Side-chain variants of a minibinder against a bacterial phosphotyrosine phosphatase domain

The surface covered by the binder is made mostly of loops, with short stretches of helix alongside, and it mixes charged and polar side chains with small nonpolar patches. It belongs to a phosphotyrosine protein phosphatase I domain-containing protein from Pseudomonadota, and the sequence shown may be one domain of that protein. The binder is a helical minibinder of 70 residues. All structures and binding outcomes here are computed predictions, and none comes from an assay.

Target sequence: MLLNRPCSVLILCTGNSARSILGEALFNHAGNGRFRAYSAGSHPVGKVNPFALEQIARLDTDTSRFRSKSWDEFEGQQAPELDFVITVCGNAANETCPRFPGAPHHIHWGLPDPAAVTDSEDATRAAFAATFETLKARIEAVANYNAQDREQLAEFMRSLANVNNQEELCA

Starting binder sequence: QPVSERELLTREEVRAMGGLEEQYEAYVYNRRKGLPLEEVAAALRRQYARYDEEVRRAAERFIEALLRRQ

Predicted starting complex, target first:
């Protein structure tokens, strides 16, 4: 509530094809105008996972604008200044990431990779849907939280990291 | 019959073979279920089946490298 401009959020995952794409789409959709979200990866696949696009289509948004891309695009003078960086896979939290402009707060929201569930297309789709719902729940909670400043908002974001340990993938 | 942890390629080894993090995670998921490498290759091909040709070809290069290490 103290912020009169959208907070810039970068969601990171190694491949930038699944979890981080879902997070980007959800922050921009459910953020109540409070967030401008981006996503990137340390070793991007180069294309968005079609099951992620399937979930994002539920948000009635143009899915063609999502792109798997390197976190290098968020370095340097022309990159947006960031308020928050959220890592959504375990490996990304352990990687040495660039210093992003804006000295953002770092939050870790580690999630299982839904793309690793390959038992059937139905199982994969269920894993993506579960990841989508977990992120949606967290992001809606963030969007409705009345923080006094960015530090308080970051602490609230961190408090949500353990909620989805109970939402194991339907595997 | 689960594959022992000593038999698993590490994240670093997969990366050195040109594998992506998502491919490493799928490799581990399937090997821990006891699948032999040929079945892991099949699972990886399913994971990438809906991607375009460029991504499928890149995945296939990694899959072939994985199978050569047997």
């Amino acid at each position: 509530m103290l912020l009169n401009r959208p907070c810039s959020v970068l969601i990171l995952c190694t491949g930038n094809s699944a979890r981080s794409i879902l997070g980007e789409a959800l922050f921009n959709h459910a953020g109540n105008g409070r967030f401008r979200a981006y996503s990137a990866g340390s070793h991007p696949v180069g294309k968005v996972n079609p099951f992620a696009l399937e979930q994002i289509a539920r948000l009635d948004t143009d899915t063609s604008r999502f792109r798997s891309k390197s976190w290098d695009e968020f370095e340097g003078q022309q990159a947006p200044e960031l308020d928050f960086v959220i890592t959504v896979c375990g490996n990304a939290a352990n990687e040495t990431c660039p210093r992003f402009p804006g000295a953002p707060h770092h939050i870790h929201w580690g999630l299982p990779d839904p793309a690793a569930v390959t038992d059937s297309e139905d199982a994969t789709r269920a894993a993506f849907a579960a990841t989508f719902e977990t992120l949606k729940a967290r992001i809606e909670a963030v969007a409705n939280y009345n923080a006094q400043d960015r530090e308080q908002l970051a602490e609230f974001m961190r408090s949500l990291a353990n909620v989805n340990n109970q939402e194991e993938l339907c595997a | 019959q689960p594959v022992s942890e000593r038999e698993l390629l590490t994240r670093e080894e997969v990366r050195a073979m040109g594998g992506l993090e998502e491919q490493y995670e799928a490799y581990v998921y399937n090997r821990r279920k006891g699948l032999p490498l040929e079945e892991v290759a099949a699972a990886l091909r399913r994971q990438y089946a809906r991607y375009d040709e460029e991504v499928r070809r890149a995945a296939e290069r990694f899959i072939e490298a994985l199978l050569r290490r047997q």

Each round mutates the parent sequence, meaning the best binder so far, and compares the variant with it. Mutations are always in the binder.

Round 1 tests Q47G in helix 3. Binder Q47 hydrogen bonds to the backbone of target A115 and rests against target A115 and T118. For Q47G, predicted affinity is down, and the parent sequence stays. The variant has no reliable bound model, so its contacts are unknown. Glycine removes the hydrogen-bonding side chain and tends to loosen helices, and either effect could account for the loss.

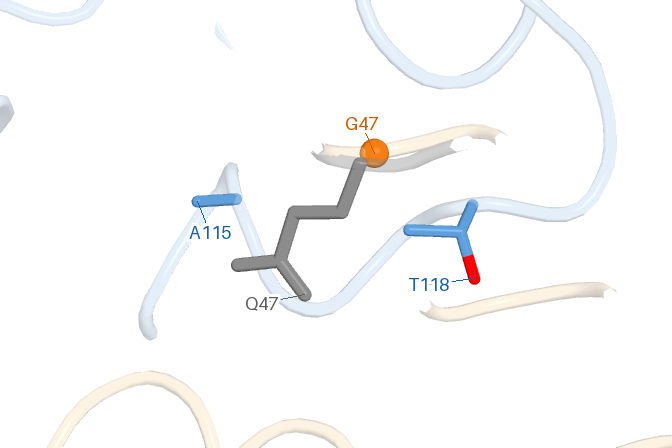
Q47G is shown near target A115 and T118, with the old side chain in gray, the new residue in orange and target residues in blue. Only one of the repeated predictions is pictured each time, with dashes for its possible hydrogen bonds; the description keeps to bonds found in a majority of the models.

Round 2 tests E25R in helix 2. Binder E25 forms a salt bridge with target R19, but also lies against the like-charged target D113. According to the structural model, E25R decreases binding, and it is set aside. The variant cannot be placed with confidence. Arginine could in principle pair with target D113, but it may be too long for the space and would bring positive charge near target R19.

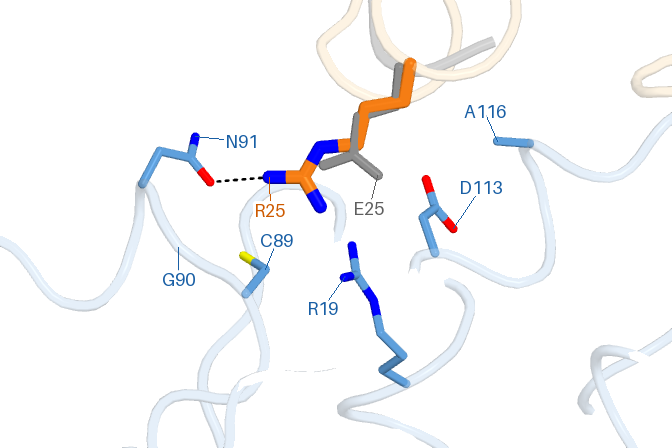
E25R is shown with target R19, N91, D113 and A116.

Round 3 tests E22R, also in helix 2. Binder E22 hydrogen bonds to target S17 and contacts target V45. With E22R, predicted binding comes out weaker than for the parent sequence, which is retained. No dependable complex emerges. A plausible reading is that a long, positive hydrogen-bond donor cannot stand in for a carboxylate that accepts a bond from the target loop.

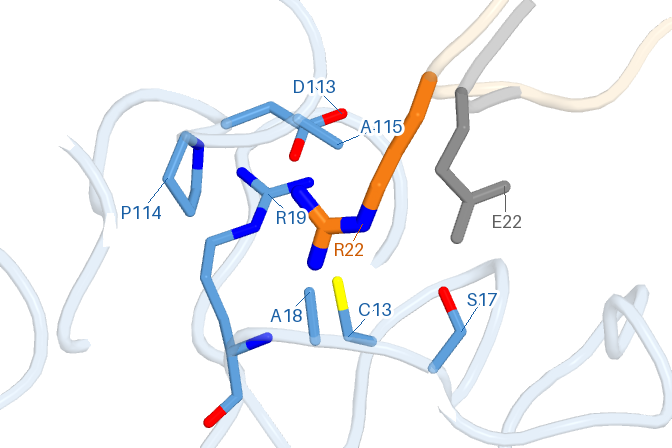
E22R, overlaid on the parent's pose, is shown with target S17, R19, D113 and A115.

Round 4 tests E25F, replacing the binder glutamate that sits by target R19 and D113. Modelled binding strength for the E25F variant seems lower than for the parent sequence, and the mutation is dropped. Its bound geometry is uncertain. Phenylalanine and arginine differ in charge but are both large, which suggests that room at this position is limited.

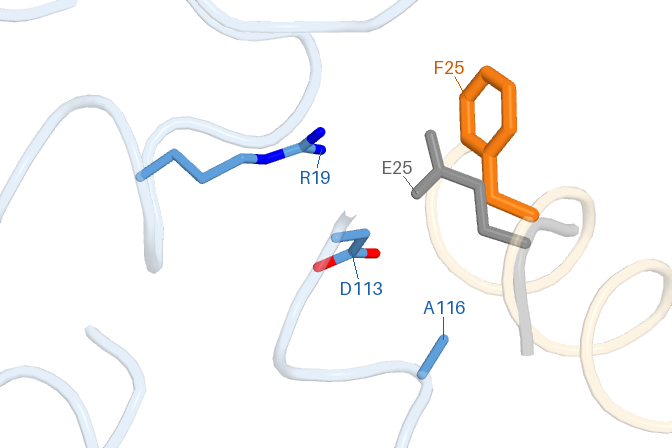
E25F is shown with target R19, D113 and A116.

Round 5 tests A26K in helix 2, where the binder alanine only grazes target A116. Predicted affinity goes down with A26K, so alanine stays. The model settles on no clear arrangement of the two proteins. A lightly contacting alanine may still face a narrow gap, and a long, charged lysine would plausibly crowd the target loop opposite.

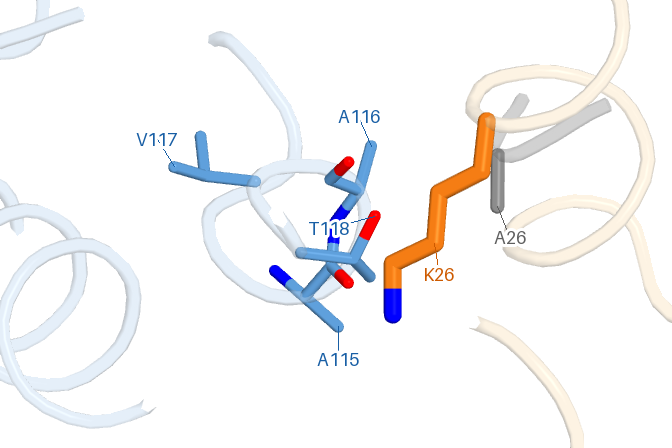
A26K, overlaid on the parent's pose, is shown with target A115, A116, V117 and T118.

Round 6 tests E22N, changing the binder glutamate that meets target S17 and V45. The structural model predicts that E22N decreases binding, and the parent sequence is kept. The new contacts cannot be assigned reliably. Asparagine can still hydrogen bond, but it is shorter and neutral. Together with E22R, this suggests that the site prefers the reach of glutamate, its negative charge, or both.

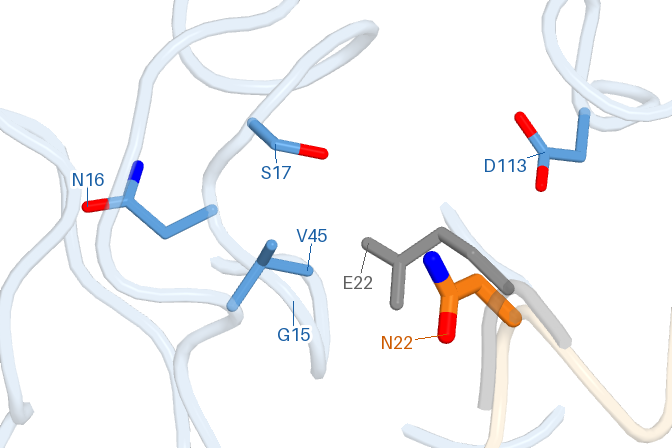
E22N is shown with target G15, N16, S17, V45 and D113.

Round 7 combines R50M and Y51E. Binder R50, in helix 3, lies against target P50 and F51 and forms salt bridges with target E54 and E121, close to the like-charged target R125. Binder Y51, in the following loop, contacts target K47, N49 and P50 and hydrogen bonds to that asparagine. With both mutations, computed binding comes out weaker than for the parent sequence, and neither is kept. There is no trustworthy bound structure. Methionine cannot form salt bridges and glutamate lacks the broad aromatic face of tyrosine, but the two effects cannot be separated.

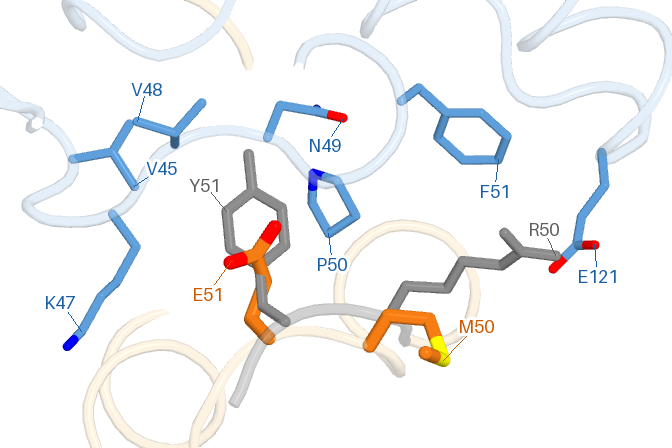
R50M and Y51E, overlaid on the parent's pose, are shown with target K47, N49, P50, F51 and E121.

Round 8 combines E25A and E54K. Binder E25 sits by target R19 and D113, while binder E54, in helix 4, only brushes target K47. Predicted binding strength for the double variant seems higher, and it becomes the parent sequence. Binder A25 rests on target A116, and binder K54 makes no steady contact. Elsewhere, binder E22 gains a hydrogen bond to target N49 and binder Y29 gains packing against target D119, while binder R50 and Y51 lose their packing against target P50 and K47, respectively. A small, neutral residue at position 25 may relieve repulsion from target D113 without adding bulk, outweighing the lost salt bridge. Neither mutation is tested alone, however, so the gain belongs to the pair.

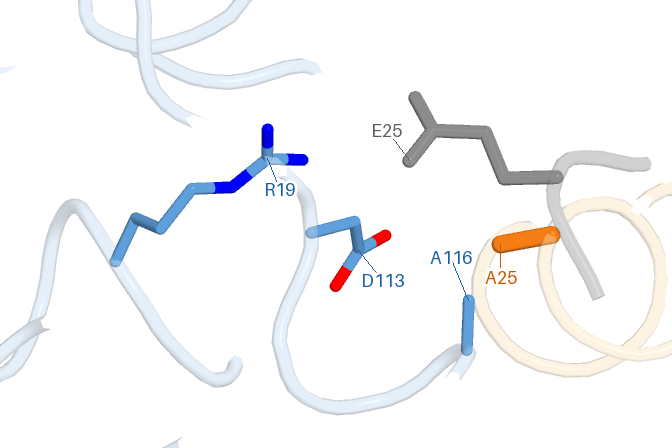
E25A is shown with target R19, D113 and A116.

Round 9 tests A43R in helix 3, where the binder alanine scarcely reaches target T118. For A43R, predicted affinity is up, and the mutation is carried forward. Binder R43 lies along target T118 and D119 and forms a salt bridge with the aspartate. The longer side chain probably spans a gap that alanine leaves open, adding positive charge beside an acid that binder K33 already engages.

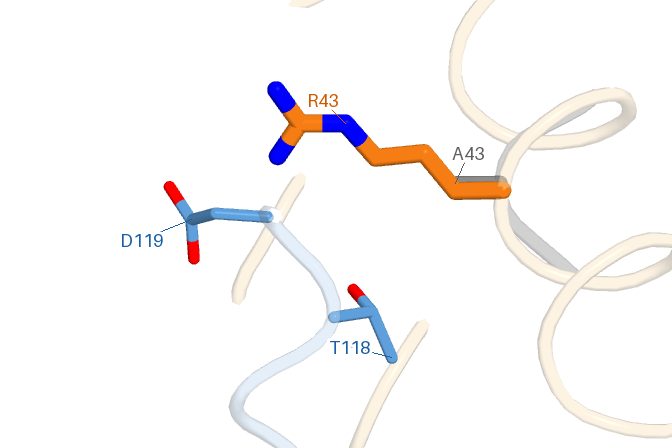
A43R is shown with target T118 and D119.

Round 10 tests R11S in helix 1. Binder R11 leans on target N91 and hydrogen bonds to it. According to the structural model, R11S greatly decreases binding, and arginine is retained. The variant's position on the target is unresolved. Serine is probably too short to reproduce either the hydrogen bond or the packing.

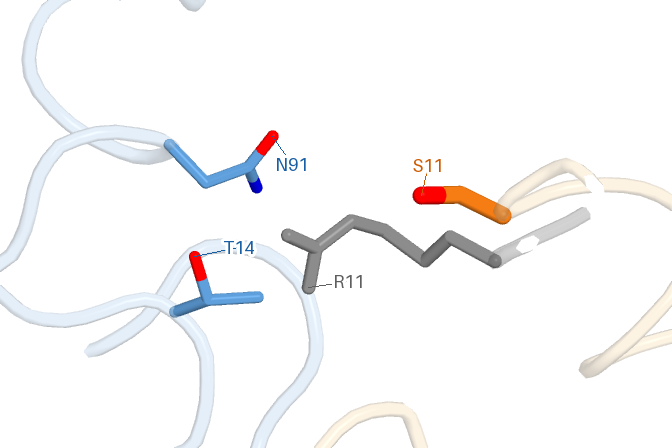
R11S, overlaid on the parent's pose, is shown with target T14 and N91.

Round 11 tests R15Q, one turn along helix 1, where the binder arginine lies against target H43. With R15Q, predicted binding comes out far weaker than for the parent sequence, which stays. No reliable complex is obtained. Glutamine may cover the histidine less well than the long arginine with its flat guanidinium group, although that modest contact does not readily explain so large a loss.

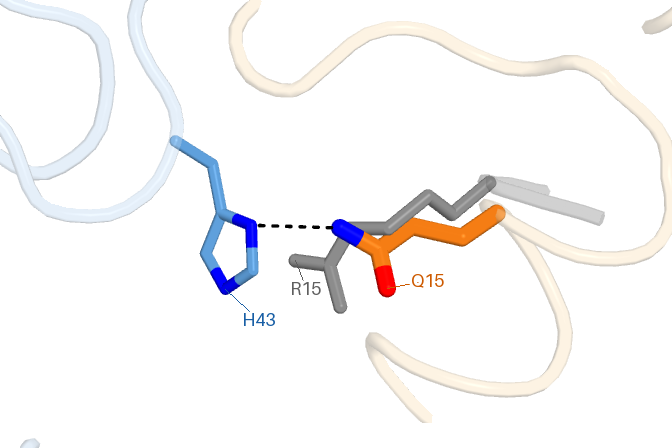
R15Q is shown with target H43.

Round 12 tests R11N, again replacing the binder arginine that bonds to target N91. Computed binding strength for the R11N variant seems far lower than for the parent sequence, and it is discarded. Its contacts remain uncertain. Asparagine and serine are both polar but short, so the position appears to need the length or charge of arginine as well as a hydrogen-bonding group.

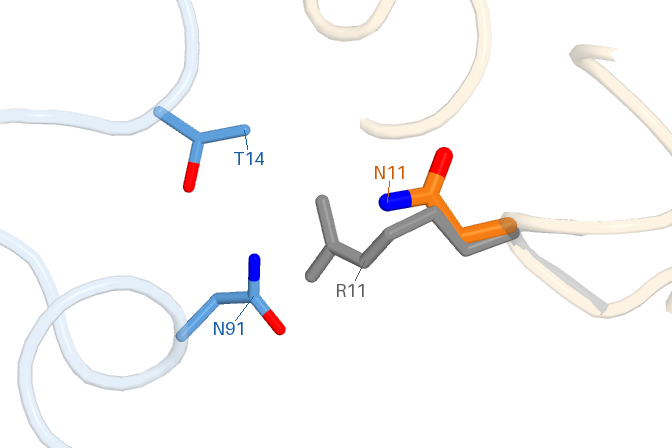
R11N, overlaid on the parent's pose, is shown with target T14 and N91.

Round 13 tests R50F. In this parent sequence, binder R50 forms salt bridges with target E54 and E121 and lies near target R125. Predicted affinity is sharply down with R50F, and the mutation is not kept. The model gives no dependable placement. Losing the salt bridges may be costly in this particular background, though there are no new contacts with which to check that idea.

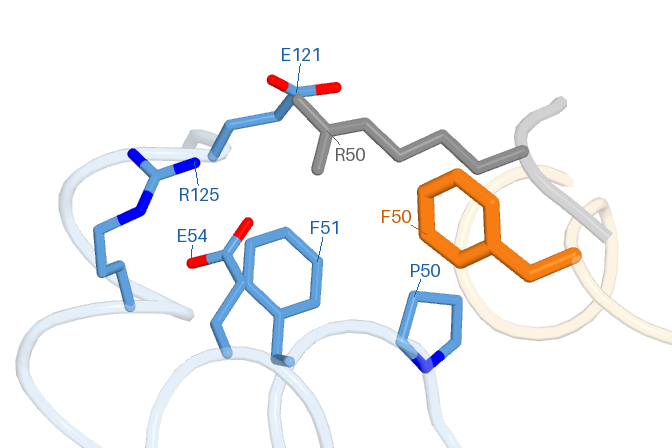
R50F is shown with target P50, F51, E54, E121 and R125.

Round 14 combines A26F and K33R in helix 2. Binder A26 lightly touches target A115, A116 and T118, and binder K33 forms a salt bridge with target D119. According to the structural model, the pair greatly decreases binding, and both mutations are dropped. The bound arrangement is unclear. K33R preserves charge, whereas A26F adds bulk where lysine also fares poorly. Crowding at position 26 is therefore plausible, but an effect of K33R cannot be excluded.

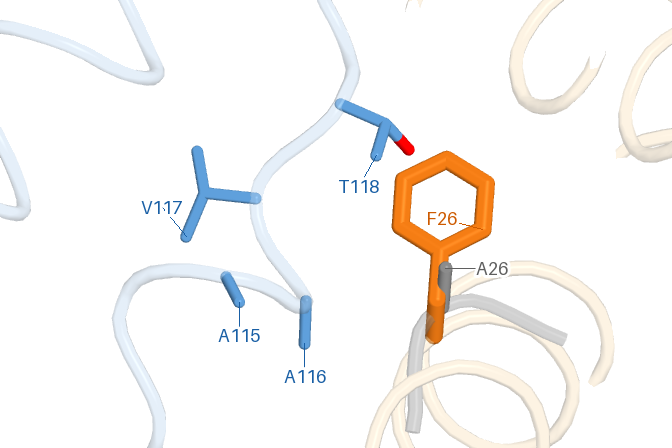
A26F, overlaid on the parent's pose, is shown with target A115, A116, V117 and T118.

Round 15 tests L20D in the loop before helix 2. Binder L20 makes only glancing contact with target V45 in this parent sequence. With L20D, predicted binding comes out stronger, and the variant becomes the parent sequence. Binder D20 sits against target V45 and binder R50 gains packing against target F51, while binder E22 and Q47 lose packing against target V45 and T118, respectively. An acid beside a valine does not obviously explain the gain. Aspartate often stabilizes the start of a helix, so the benefit may arise within the binder.

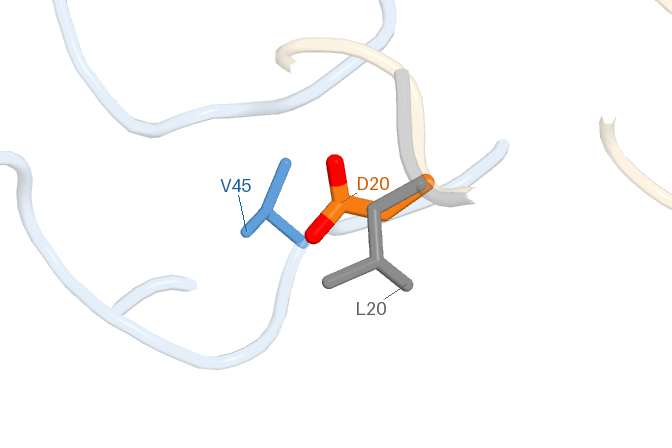
L20D is shown with target V45.

Round 16 tests R50F in the parent sequence carrying L20D. Here binder R50 contacts target F51 and forms a salt bridge with target E54, still near target R125. Predicted binding strength for the variant seems level with the parent sequence, which is retained. Binder F50 lies against target F51 and E121, and binder Q47 regains contact with target T118 and adds a hydrogen bond to target T124. These contacts, with relief of charge repulsion, may offset the lost salt bridge. The contrast with round 13 suggests that the cost depends on the background, perhaps because arginine there also pairs with target E121.

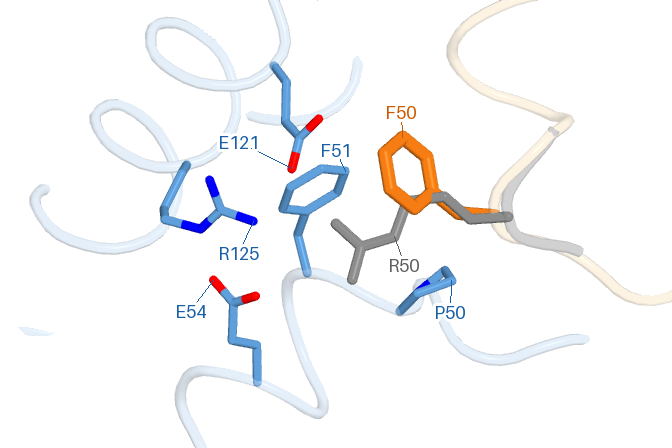
R50F is shown with target P50, F51, E54, E121 and R125.

The best design overall is the round 15 variant, which carries L20D, E25A, A43R and E54K. Its predicted binding is far stronger than that of the starting sequence, and its interface is modelled with confidence.

Final binder sequence: QPVSERELLTREEVRAMGGDEEQYAAYVYNRRKGLPLEEVAARLRRQYARYDEKVRRAAERFIEALLRRQ

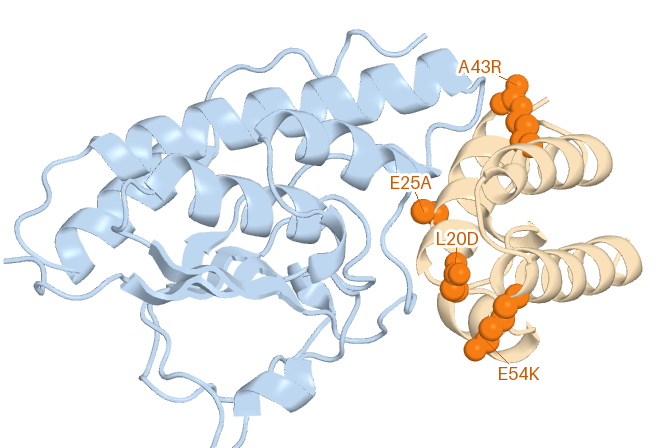
The final complex is shown with the target in pale blue, the binder in pale orange and the side chains that differ from the start as orange spheres.

Against this target, the predictions favor long arginines at binder positions 11 and 15, reaching target N91 and H43. They also favor aspartate at binder position 20 beside target V45, and glutamate at 22 to hydrogen bond with target S17 and N49. Binder positions 25 and 26 appear to suit small side chains facing target A116, although E25A is assessed only together with E54K.

Around target T118 and D119, the favored design places positive charge at binder positions 33 and 43, supported by hydrogen bonds from binder Y29, N30 and R46, which are not varied here. Glutamine is preferred over glycine at binder position 47, where it bonds to the backbone of target A115. Binder R50 and Y51 cover the region around target P50 and F51. Arginine is the safer choice at 50, since phenylalanine matches it in only one background. The predictions argue against bulky residues at binder positions 25 and 26, shorter side chains at 11 and 15, shortening or charge reversal at 22, and glycine at 47.